Designing a minibinder against a Latilactobacillus nitroreductase family protein

A protein surface that combines an exposed strand edge with nonpolar helix faces poses a double chemical problem. The strand offers backbone groups that need hydrogen-bonding partners, while the helices offer greasy side chains bordered by charges. Here a 67-residue minibinder meets such a surface on a nitroreductase family protein from Latilactobacillus. All structures and outcomes are computed predictions, judged at the interface, rather than measurements.

Target sequence: MATGGTLASIKADHLERTQNKVKGNSDLAVIHRVDWGQAMAENSRVWNAEISDYLGEEGLAAFSDLQMHLFNAPAVIYLTVERKVSPWMIYDMGAFSQSILLAAANEQVDTIPAYETAKYPDAIRKIVGTPDNEVIIGGIAMGYRSEGKINQFHAKRSPLDHFLTIKH

Starting binder: SKFSPSIRALLAIDDPAMPEALEEIFDFLARKDSGDGSSGELAELLSYRLPTRRGRRVRLTAVFESS

This is the structural model for those sequences.
Amino acid sequence: MATGGTLASIKADHLERTQNKVKGNSDLAVIHRVDWGQAMAENSRVWNAEISDYLGEEGLAAFSDLQMHLFNAPAVIYLTVERKVSPWMIYDMGAFSQSILLAAANEQVDTIPAYETAKYPDAIRKIVGTPDNEVIIGGIAMGYRSEGKINQFHAKRSPLDHFLTIKH
Amino acid sequence: SKFSPSIRALLAIDDPAMPEALEEIFDFLARKDSGDGSSGELAELLSYRLPTRRGRRVRLTAVFESS
Repeated sequence: MATGGTLASIKADHLERTQNKVKGNSDLAVIHRVDWGQAMAENSRVWNAEISDYLGEEGLAAFSDLQMHLFNAPAVIYLTVERKVSPWMIYDMGAFSQSILLAAANEQVDTIPAYETAKYPDAIRKIVGTPDNEVIIGGIAMGYRSEGKINQFHAKRSPLDHFLTIKH
Repeated sequence: SKFSPSIRALLAIDDPAMPEALEEIFDFLARKDSGDGSSGELAELLSYRLPTRRGRRVRLTAVFESS
């Protein structure tokens, strides 16, 4: 069943709230920086420095502008589930989301799974008609043609090597 | 768009309705990207209720730009 609502309305609401510095209120809680472990804080700092060095001042401004406009994506997929979200449900939704990303890649559809897409969930629920008893787990911006400089950014391999463990 | 047998099989392991839902979403996105508004399929939203492997239901809602 399709419900009323348009991406344009979601983008307009997102832009207005972002420009007015409205604090995000995603249904899934975020871990504030003060509560990060030392390794997480260090990895984030290194990653931020690498992307800042790669993009430069102009590139960072362009990236921030893309976030404000939900990446100018022609489509967004939202994943919602009934309240009483358990850790196992969050795990399942992560796997579910990854399957969507891989399927999209196979069809040459670019995706951006991003907090930004789910930052203001009450407006999203009203616009798309999501039941009040459902929470938005996440959103995935989608489209063709990934031409921007940001889409060519690759973190240095040593951070990636840190999550590969092979046991024999 | 039609998924290869391998991708379709992988998608169906976790959710038997997933391949068809995604094919519809990607087909619609492709029609909008080509600029073919004459298809008459100007839906702004597609919504699916999908069972997961653990028997929970997830709602997958795709919203699209208007033409």

The binder lays its second strand alongside the target's Val76 to Thr80 and rests two helices on the surface around the target's Phe96, Ile100 and Ala103. Each candidate is made from the reference, the best design so far, and compared with it.

The first candidate changes leucine 45 to glutamine and arginine 56 to histidine. These strand residues touch the target's Val128 and Met89, respectively. The variant is predicted to bind better and becomes the reference. His56 still meets Met89, while Gln45 hydrogen-bonds to the backbone of Val128. That polar bond may help, though the two mutations share the credit.

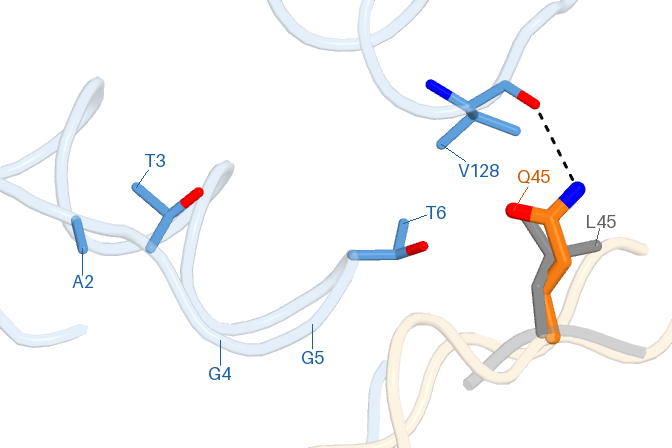
Leucine 45 to glutamine near the target's Thr6 and Val128, with the old side chain gray, the new one orange and target residues blue. Each close-up shows one of several predicted models, with close polar atoms joined by dashes; the text counts only contacts that most of the models share.

Threonine 61 to isoleucine alters a strand residue that pairs with the backbone of the target's Tyr78 and touches Val128. The predicted consequence is preserved binding, and the reference stays. Isoleucine keeps both contacts and reaches the target's Thr130, apparently to no benefit.

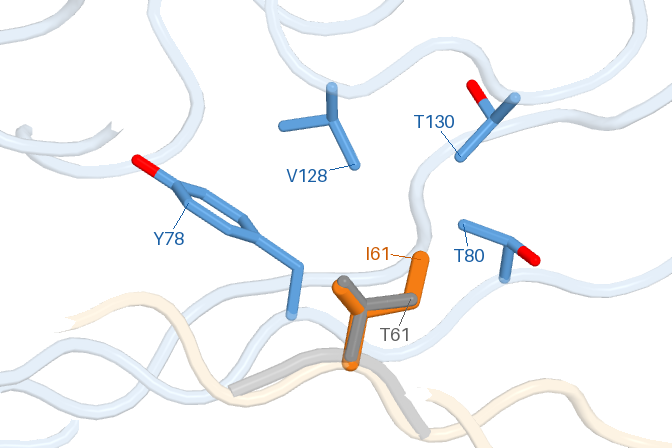
Threonine 61 to isoleucine among the target's Tyr78, Thr80, Val128 and Thr130.

Next come aspartate 33 to alanine, leucine 60 to methionine and glutamate 65 to aspartate. On the target, the first touches Tyr144, the second Ile77, Leu79 and Phe96, and the third Lys11 and Pro74. Predicted affinity stands above that of the reference, so all three are carried forward. Ala33 and Met60 retain their predecessors' partners. Asp65 keeps the salt bridge to Lys11 and gains the target's Leu7, to which the binder's Phe64 now makes a backbone hydrogen bond. A shorter acid may draw the chains together, but its contribution is not isolated.

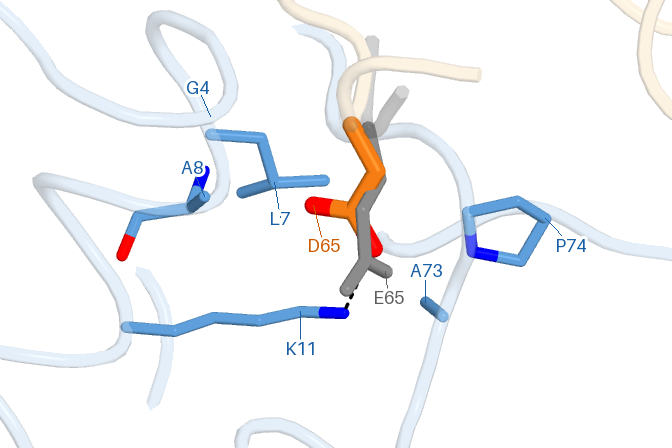
Glutamate 65 to aspartate beside the target's Leu7, Lys11 and Pro74.

Another candidate combines methionine 18 to glutamine, valine 63 to alanine and serine 66 to alanine. Met18 rests on the target's Phe96, Val63 sits among its Thr6, Leu7, Val76 and Tyr78, and Ser66 hydrogen-bonds to its Gly4. With these mutations, the target is predicted to be engaged far worse. The model cannot place the binder reliably, perhaps because two nonpolar contacts and a polar one are weakened together.

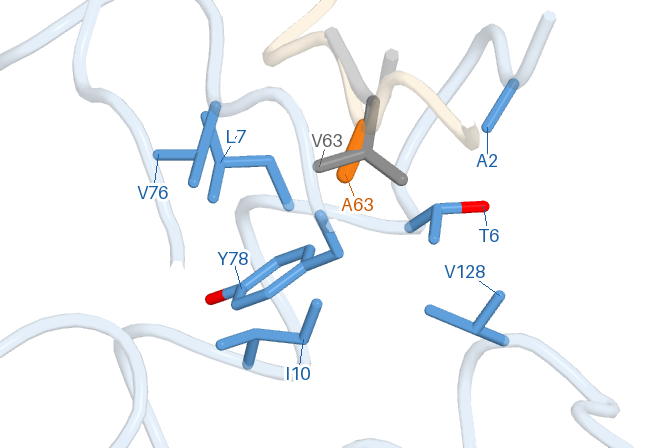
Valine 63 to alanine, with the target's Thr6, Leu7, Val76 and Tyr78.

Threonine 61 to tryptophan puts a large ring where the binder's backbone pairs with the target's Tyr78. This variant is predicted to bind worse and is dropped. Tryptophan touches the target's Tyr78, Val128, Thr130 and Pro131 and hydrogen-bonds to Thr80, but the binder's Val58 and Arg59 lose hold of Leu79 and Pro131, respectively. The bulk probably disturbs the neighboring strand residues.

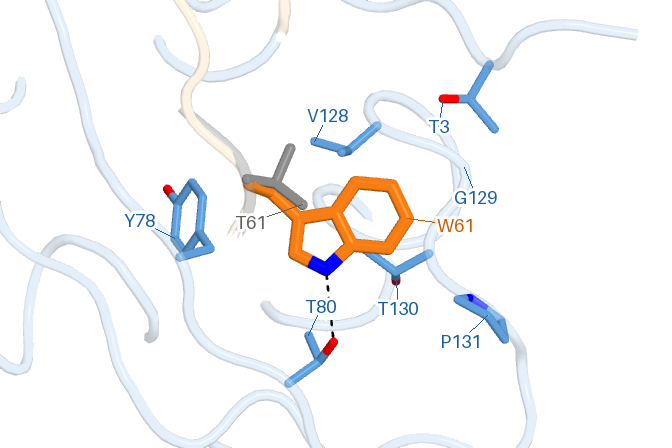
Threonine 61 to tryptophan near the target's Tyr78, Thr80, Val128 and Pro131.

Alanine 12 to glycine affects a position in the first helix with no lasting target contact. The computed consequence is strengthened binding, and this becomes the reference. Glycine makes no steady contact either, although the binder's Ala30 now settles against the target's Tyr144. The helices may shift a little, but the contacts do not really explain the gain.

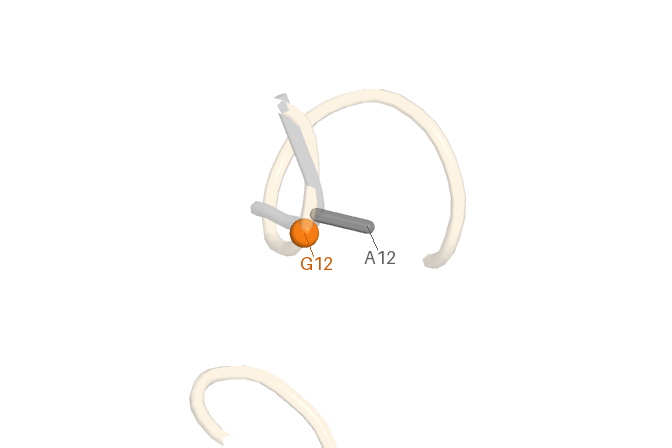
Alanine 12 to glycine, with no target residue near enough to draw.

Serine 1 to valine changes the binder's first residue, which only grazes the target's Glu107. Modelled affinity falls below that of the reference. Valine leans on Glu107, while the binder's distant Ser66 loses its backbone bond to the target's Gly4. A nonpolar group offers a carboxylate little, though the distant loss has no evident cause.

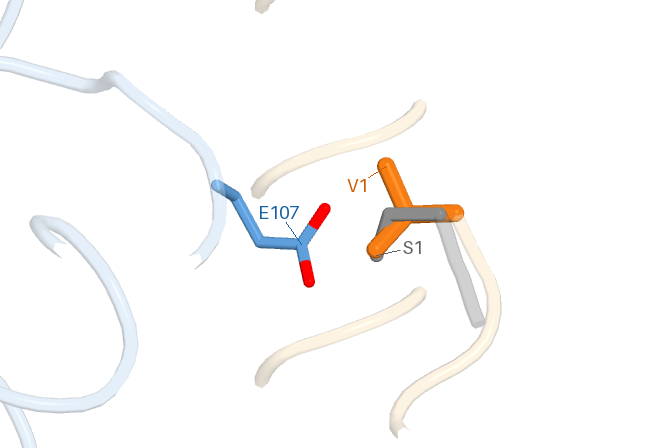
Serine 1 to valine beside the target's Glu107.

Glutamate 44 to lysine is paired with leucine 50 to glutamine. The loop glutamate touches the target's Gly5 and hydrogen-bonds to Thr6, and the strand leucine lies on its Phe96. With both in place, predicted engagement is far poorer. Lys44 finds no steady partner, Gln50 meets the target's Asp92 instead of Phe96, and the binder's Leu22 and Val58 lose nonpolar contacts. Either the charge reversal or the amide at a greasy patch could be responsible.

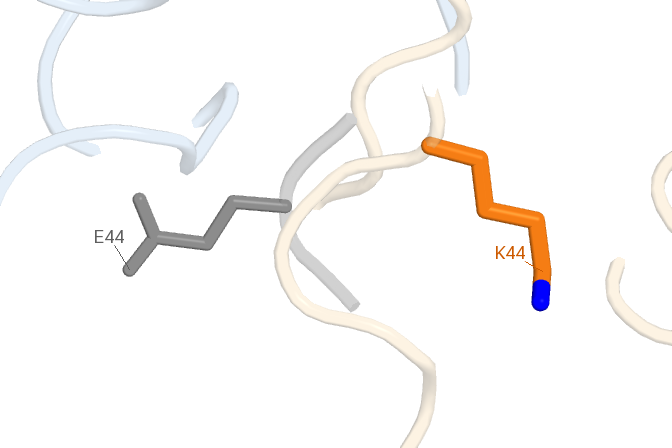
Glutamate 44 to lysine, with the old binder laid onto the new pose and no target residue near enough to draw.

Glutamate 44 to threonine comes with threonine 61 to isoleucine, at residues that bond to the target's Thr6 and Tyr78, respectively. The variant is expected to bind worse and is set aside. Thr44 still hydrogen-bonds to Thr6 and Ile61 touches the target's Val128, but the binder's Arg59, Asp65 and Ser66 each lose a contact. The local gains seem to cost fit further along the chain.

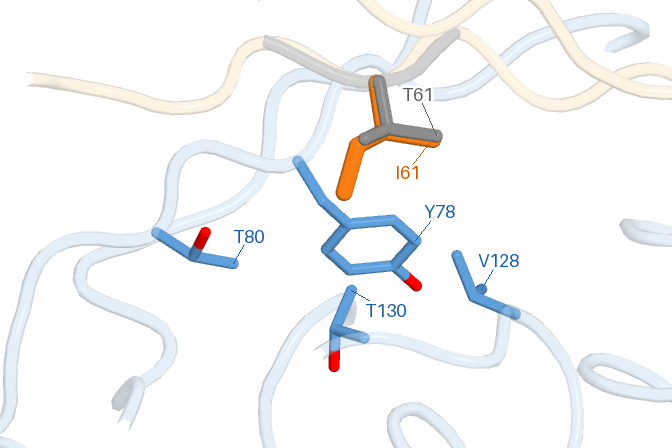
Threonine 61 to isoleucine, with the target's Tyr78, Thr80 and Val128.

Alanine 30 to lysine lengthens a second-helix residue that lies against the target's Tyr144. Weakened binding is the predicted result. Lysine keeps that contact and forms a salt bridge with the target's Glu107, but the binder's Leu29 parts from Tyr144. An ion pair, probably exposed to water, may not repay the lost packing.

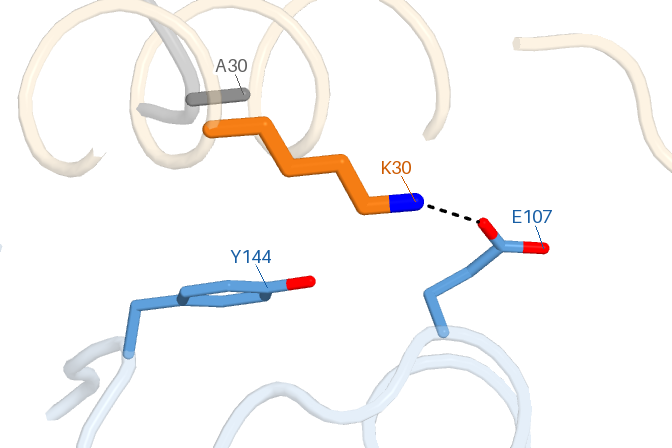
Alanine 30 to lysine beside the target's Glu107 and Tyr144.

Serine 66 to alanine, now alone, removes a hydroxyl from the binder's tail, where both backbone and side chain hydrogen-bond to the target's Gly4. Computed affinity stands below that of the reference. Alanine makes no steady contact, suggesting that the hydroxyl also holds the backbone in place.

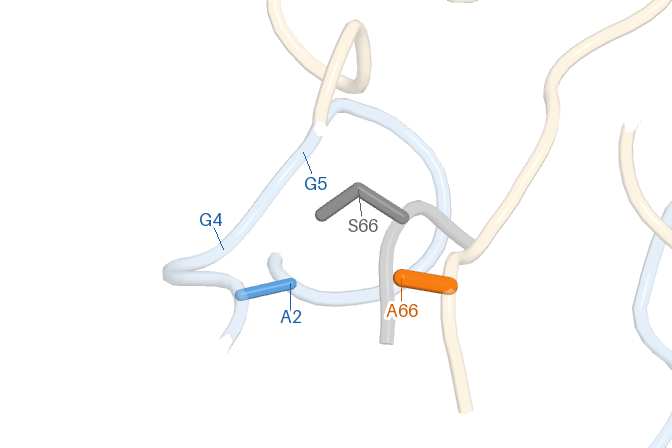
Serine 66 to alanine near the target's Ala2, Gly4 and Gly5.

Isoleucine 7 to alanine accompanies phenylalanine 26 to methionine. Ile7 merely brushes the target's Asn106, whereas Phe26 sits among its Ala103, Ala104, Glu107 and Met142 and makes a backbone hydrogen bond to Tyr144. The target is predicted to be engaged less well. Ala7 has no steady partner, and Met26 loses Ala103 and the hydrogen bond. A flexible chain may fill this hollow less well than a ring, though either mutation could matter.

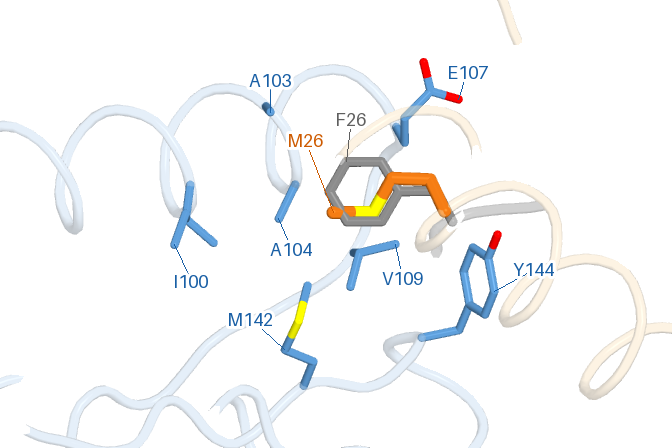
Phenylalanine 26 to methionine among the target's Ala103, Ala104, Glu107 and Met142.

Glutamate 44 to threonine returns with serine 66 to alanine, at residues that hydrogen-bond to the target's Thr6 and Gly4, respectively. This variant is dropped, with weaker predicted binding. Thr44 touches Thr6 without bonding, and Ala66 comes loose. The serine mutation is unfavorable by itself, so the threonine's effect remains uncertain.

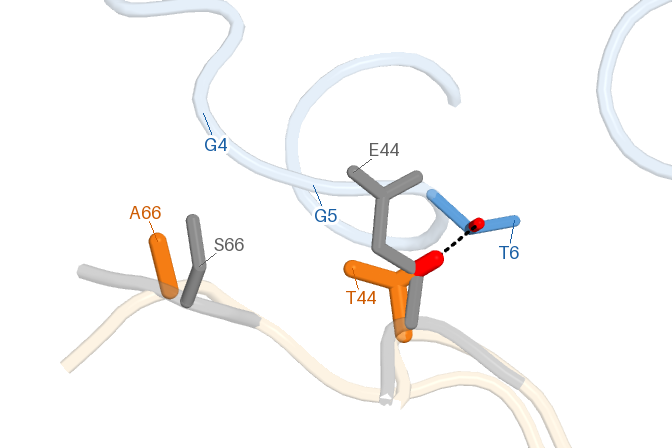
Glutamate 44 to threonine and serine 66 to alanine beside the target's Gly4, Gly5 and Thr6.

Isoleucine 7 to threonine, threonine 61 to isoleucine and serine 66 to alanine alter residues that meet the target's Asn106, Tyr78 and Gly4, respectively. The modelled consequence is weakened binding. Thr7 loses its faint contact, Ile61 adds the target's Val128, and Ala66 touches Gly4 without hydrogen bonds. Those missing bonds plausibly contribute.

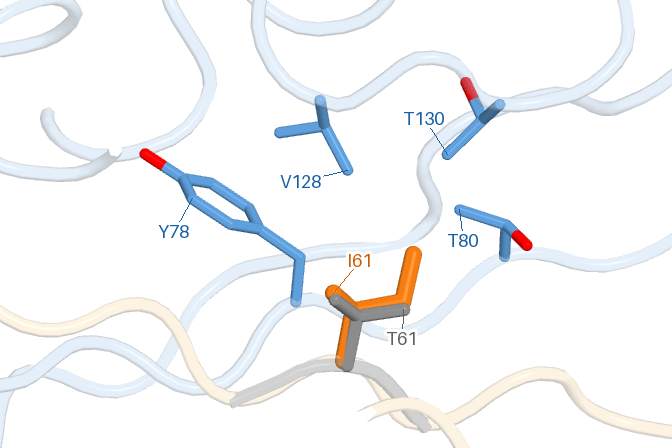
Threonine 61 to isoleucine beside the target's Tyr78, Val128 and Thr130.

Phenylalanine 26 to asparagine and leucine 50 to alanine shrink the side chains facing the target's Ala103 hollow and Phe96, respectively. Predicted affinity is lower than that of the reference. Ala50 still reaches Phe96, but Asn26 keeps only hydrogen bonds to the target's Tyr144, and the binder's Phe3 and Leu11 shift toward the target's Leu102. Lost nonpolar burial is the likely cost.

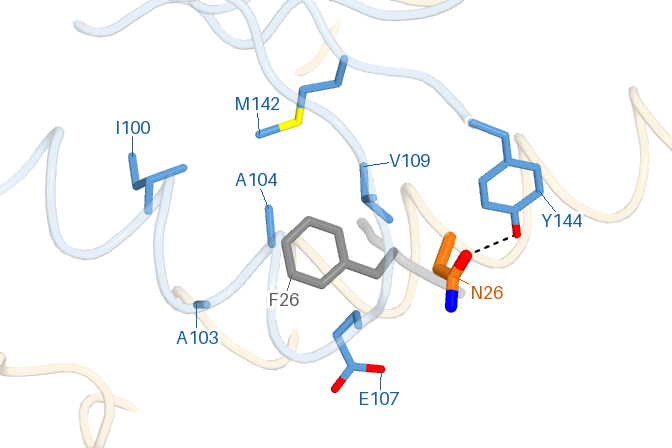
Phenylalanine 26 to asparagine, with the target's Ala103, Met142 and Tyr144.

Threonine 61 to isoleucine is tried alone on the present reference, where the threonine's only contact is backbone pairing with the target's Tyr78. With it in place, computed engagement is worse. Isoleucine adds the target's Val128, but the binder's Ala30 and Arg59 lose packing against Tyr144 and Glu134, respectively. The same mutation was neutral earlier, so its cost may depend on the surrounding sequence.

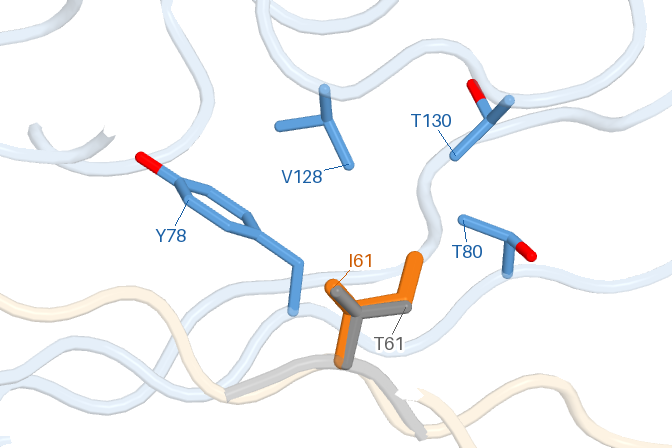
Threonine 61 to isoleucine near the target's Tyr78, Thr80, Val128 and Thr130.

Valine 63 to tyrosine and serine 66 to threonine enlarge residues that meet the target's Thr6, Leu7, Val76 and Tyr78 in the first case and Gly4 in the second. The variant is predicted to bind worse and is discarded. Tyr63 gains the target's Val128 but loses Leu7, Thr66 scarcely makes contact, and the binder's Gln45 loses its hydrogen bonds. Crowding is a plausible explanation.

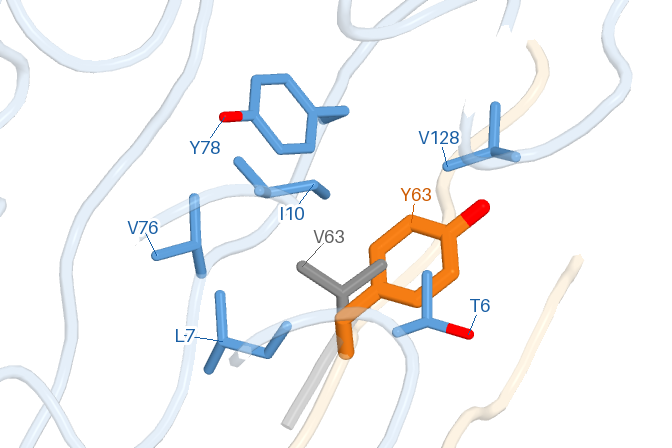
Valine 63 to tyrosine among the target's Thr6, Leu7, Tyr78 and Val128.

Methionine 60 to glutamine is combined with aspartate 65 to glutamate. Met60 now lies on the target's Ile77, Leu79 and Ile100, while Asp65 pairs with its Lys11 and touches Leu7, Ala8 and Pro74. The predicted consequence is greatly weakened binding, with no dependable placement of the binder. Earlier designs tolerate glutamate at 65, so suspicion falls on the amide among nonpolar side chains.

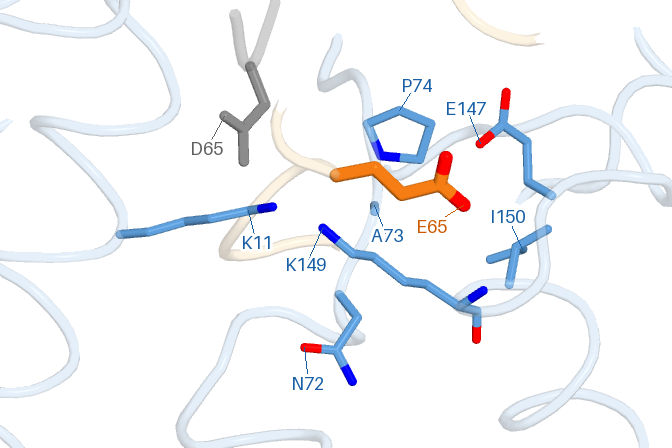
Aspartate 65 to glutamate near the target's Lys11 and Pro74, with the variant laid onto the earlier design's pose.

The best design is therefore the reference established by alanine 12 to glycine, which also carries Ala33, Gln45, His56, Met60 and Asp65. It is predicted to bind far better than the starting binder, with a confidently modelled interface.

Final binder: SKFSPSIRALLGIDDPAMPEALEEIFDFLARKASGDGSSGELAEQLSYRLPTRRGHRVRMTAVFDSS

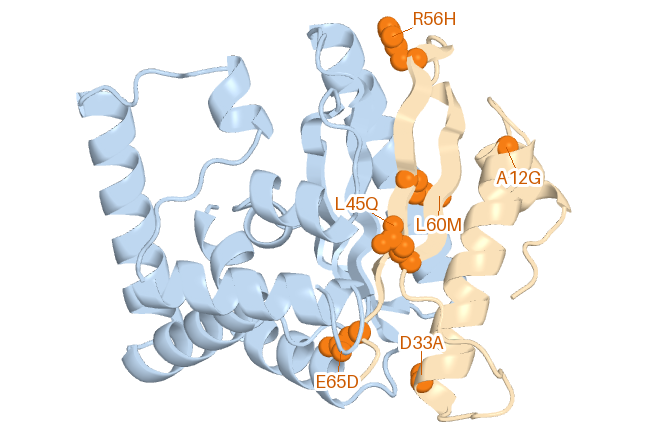
The whole final complex, with the target pale blue, the binder pale orange and side chains that differ from the start as orange spheres.

The predictions favor a binder whose positions 59, 61 and 63 pair with the backbone of the target's Thr80, Tyr78 and Val76, with compact side chains such as threonine at 61 and valine at 63. Beside that strand, they favor nonpolar residues at binder positions 18, 50, 58 and 60 over the target's Phe96 and Ile100 patch, phenylalanine at 26, and a small residue at 30 next to Leu29. Much of this evidence comes from combined mutations.

At the margins, the favored binder holds the target's N-terminal segment with Glu44, Gln45, Asp65 and Ser66, and keeps salt bridges from Arg54 and Arg59 to the target's Asp92 and Glu134. The predictions argue against polar amides on the greasy patches, bulky rings at 61 or 63, loss of the Ser66 hydroxyl, and new contacts that displace those already made.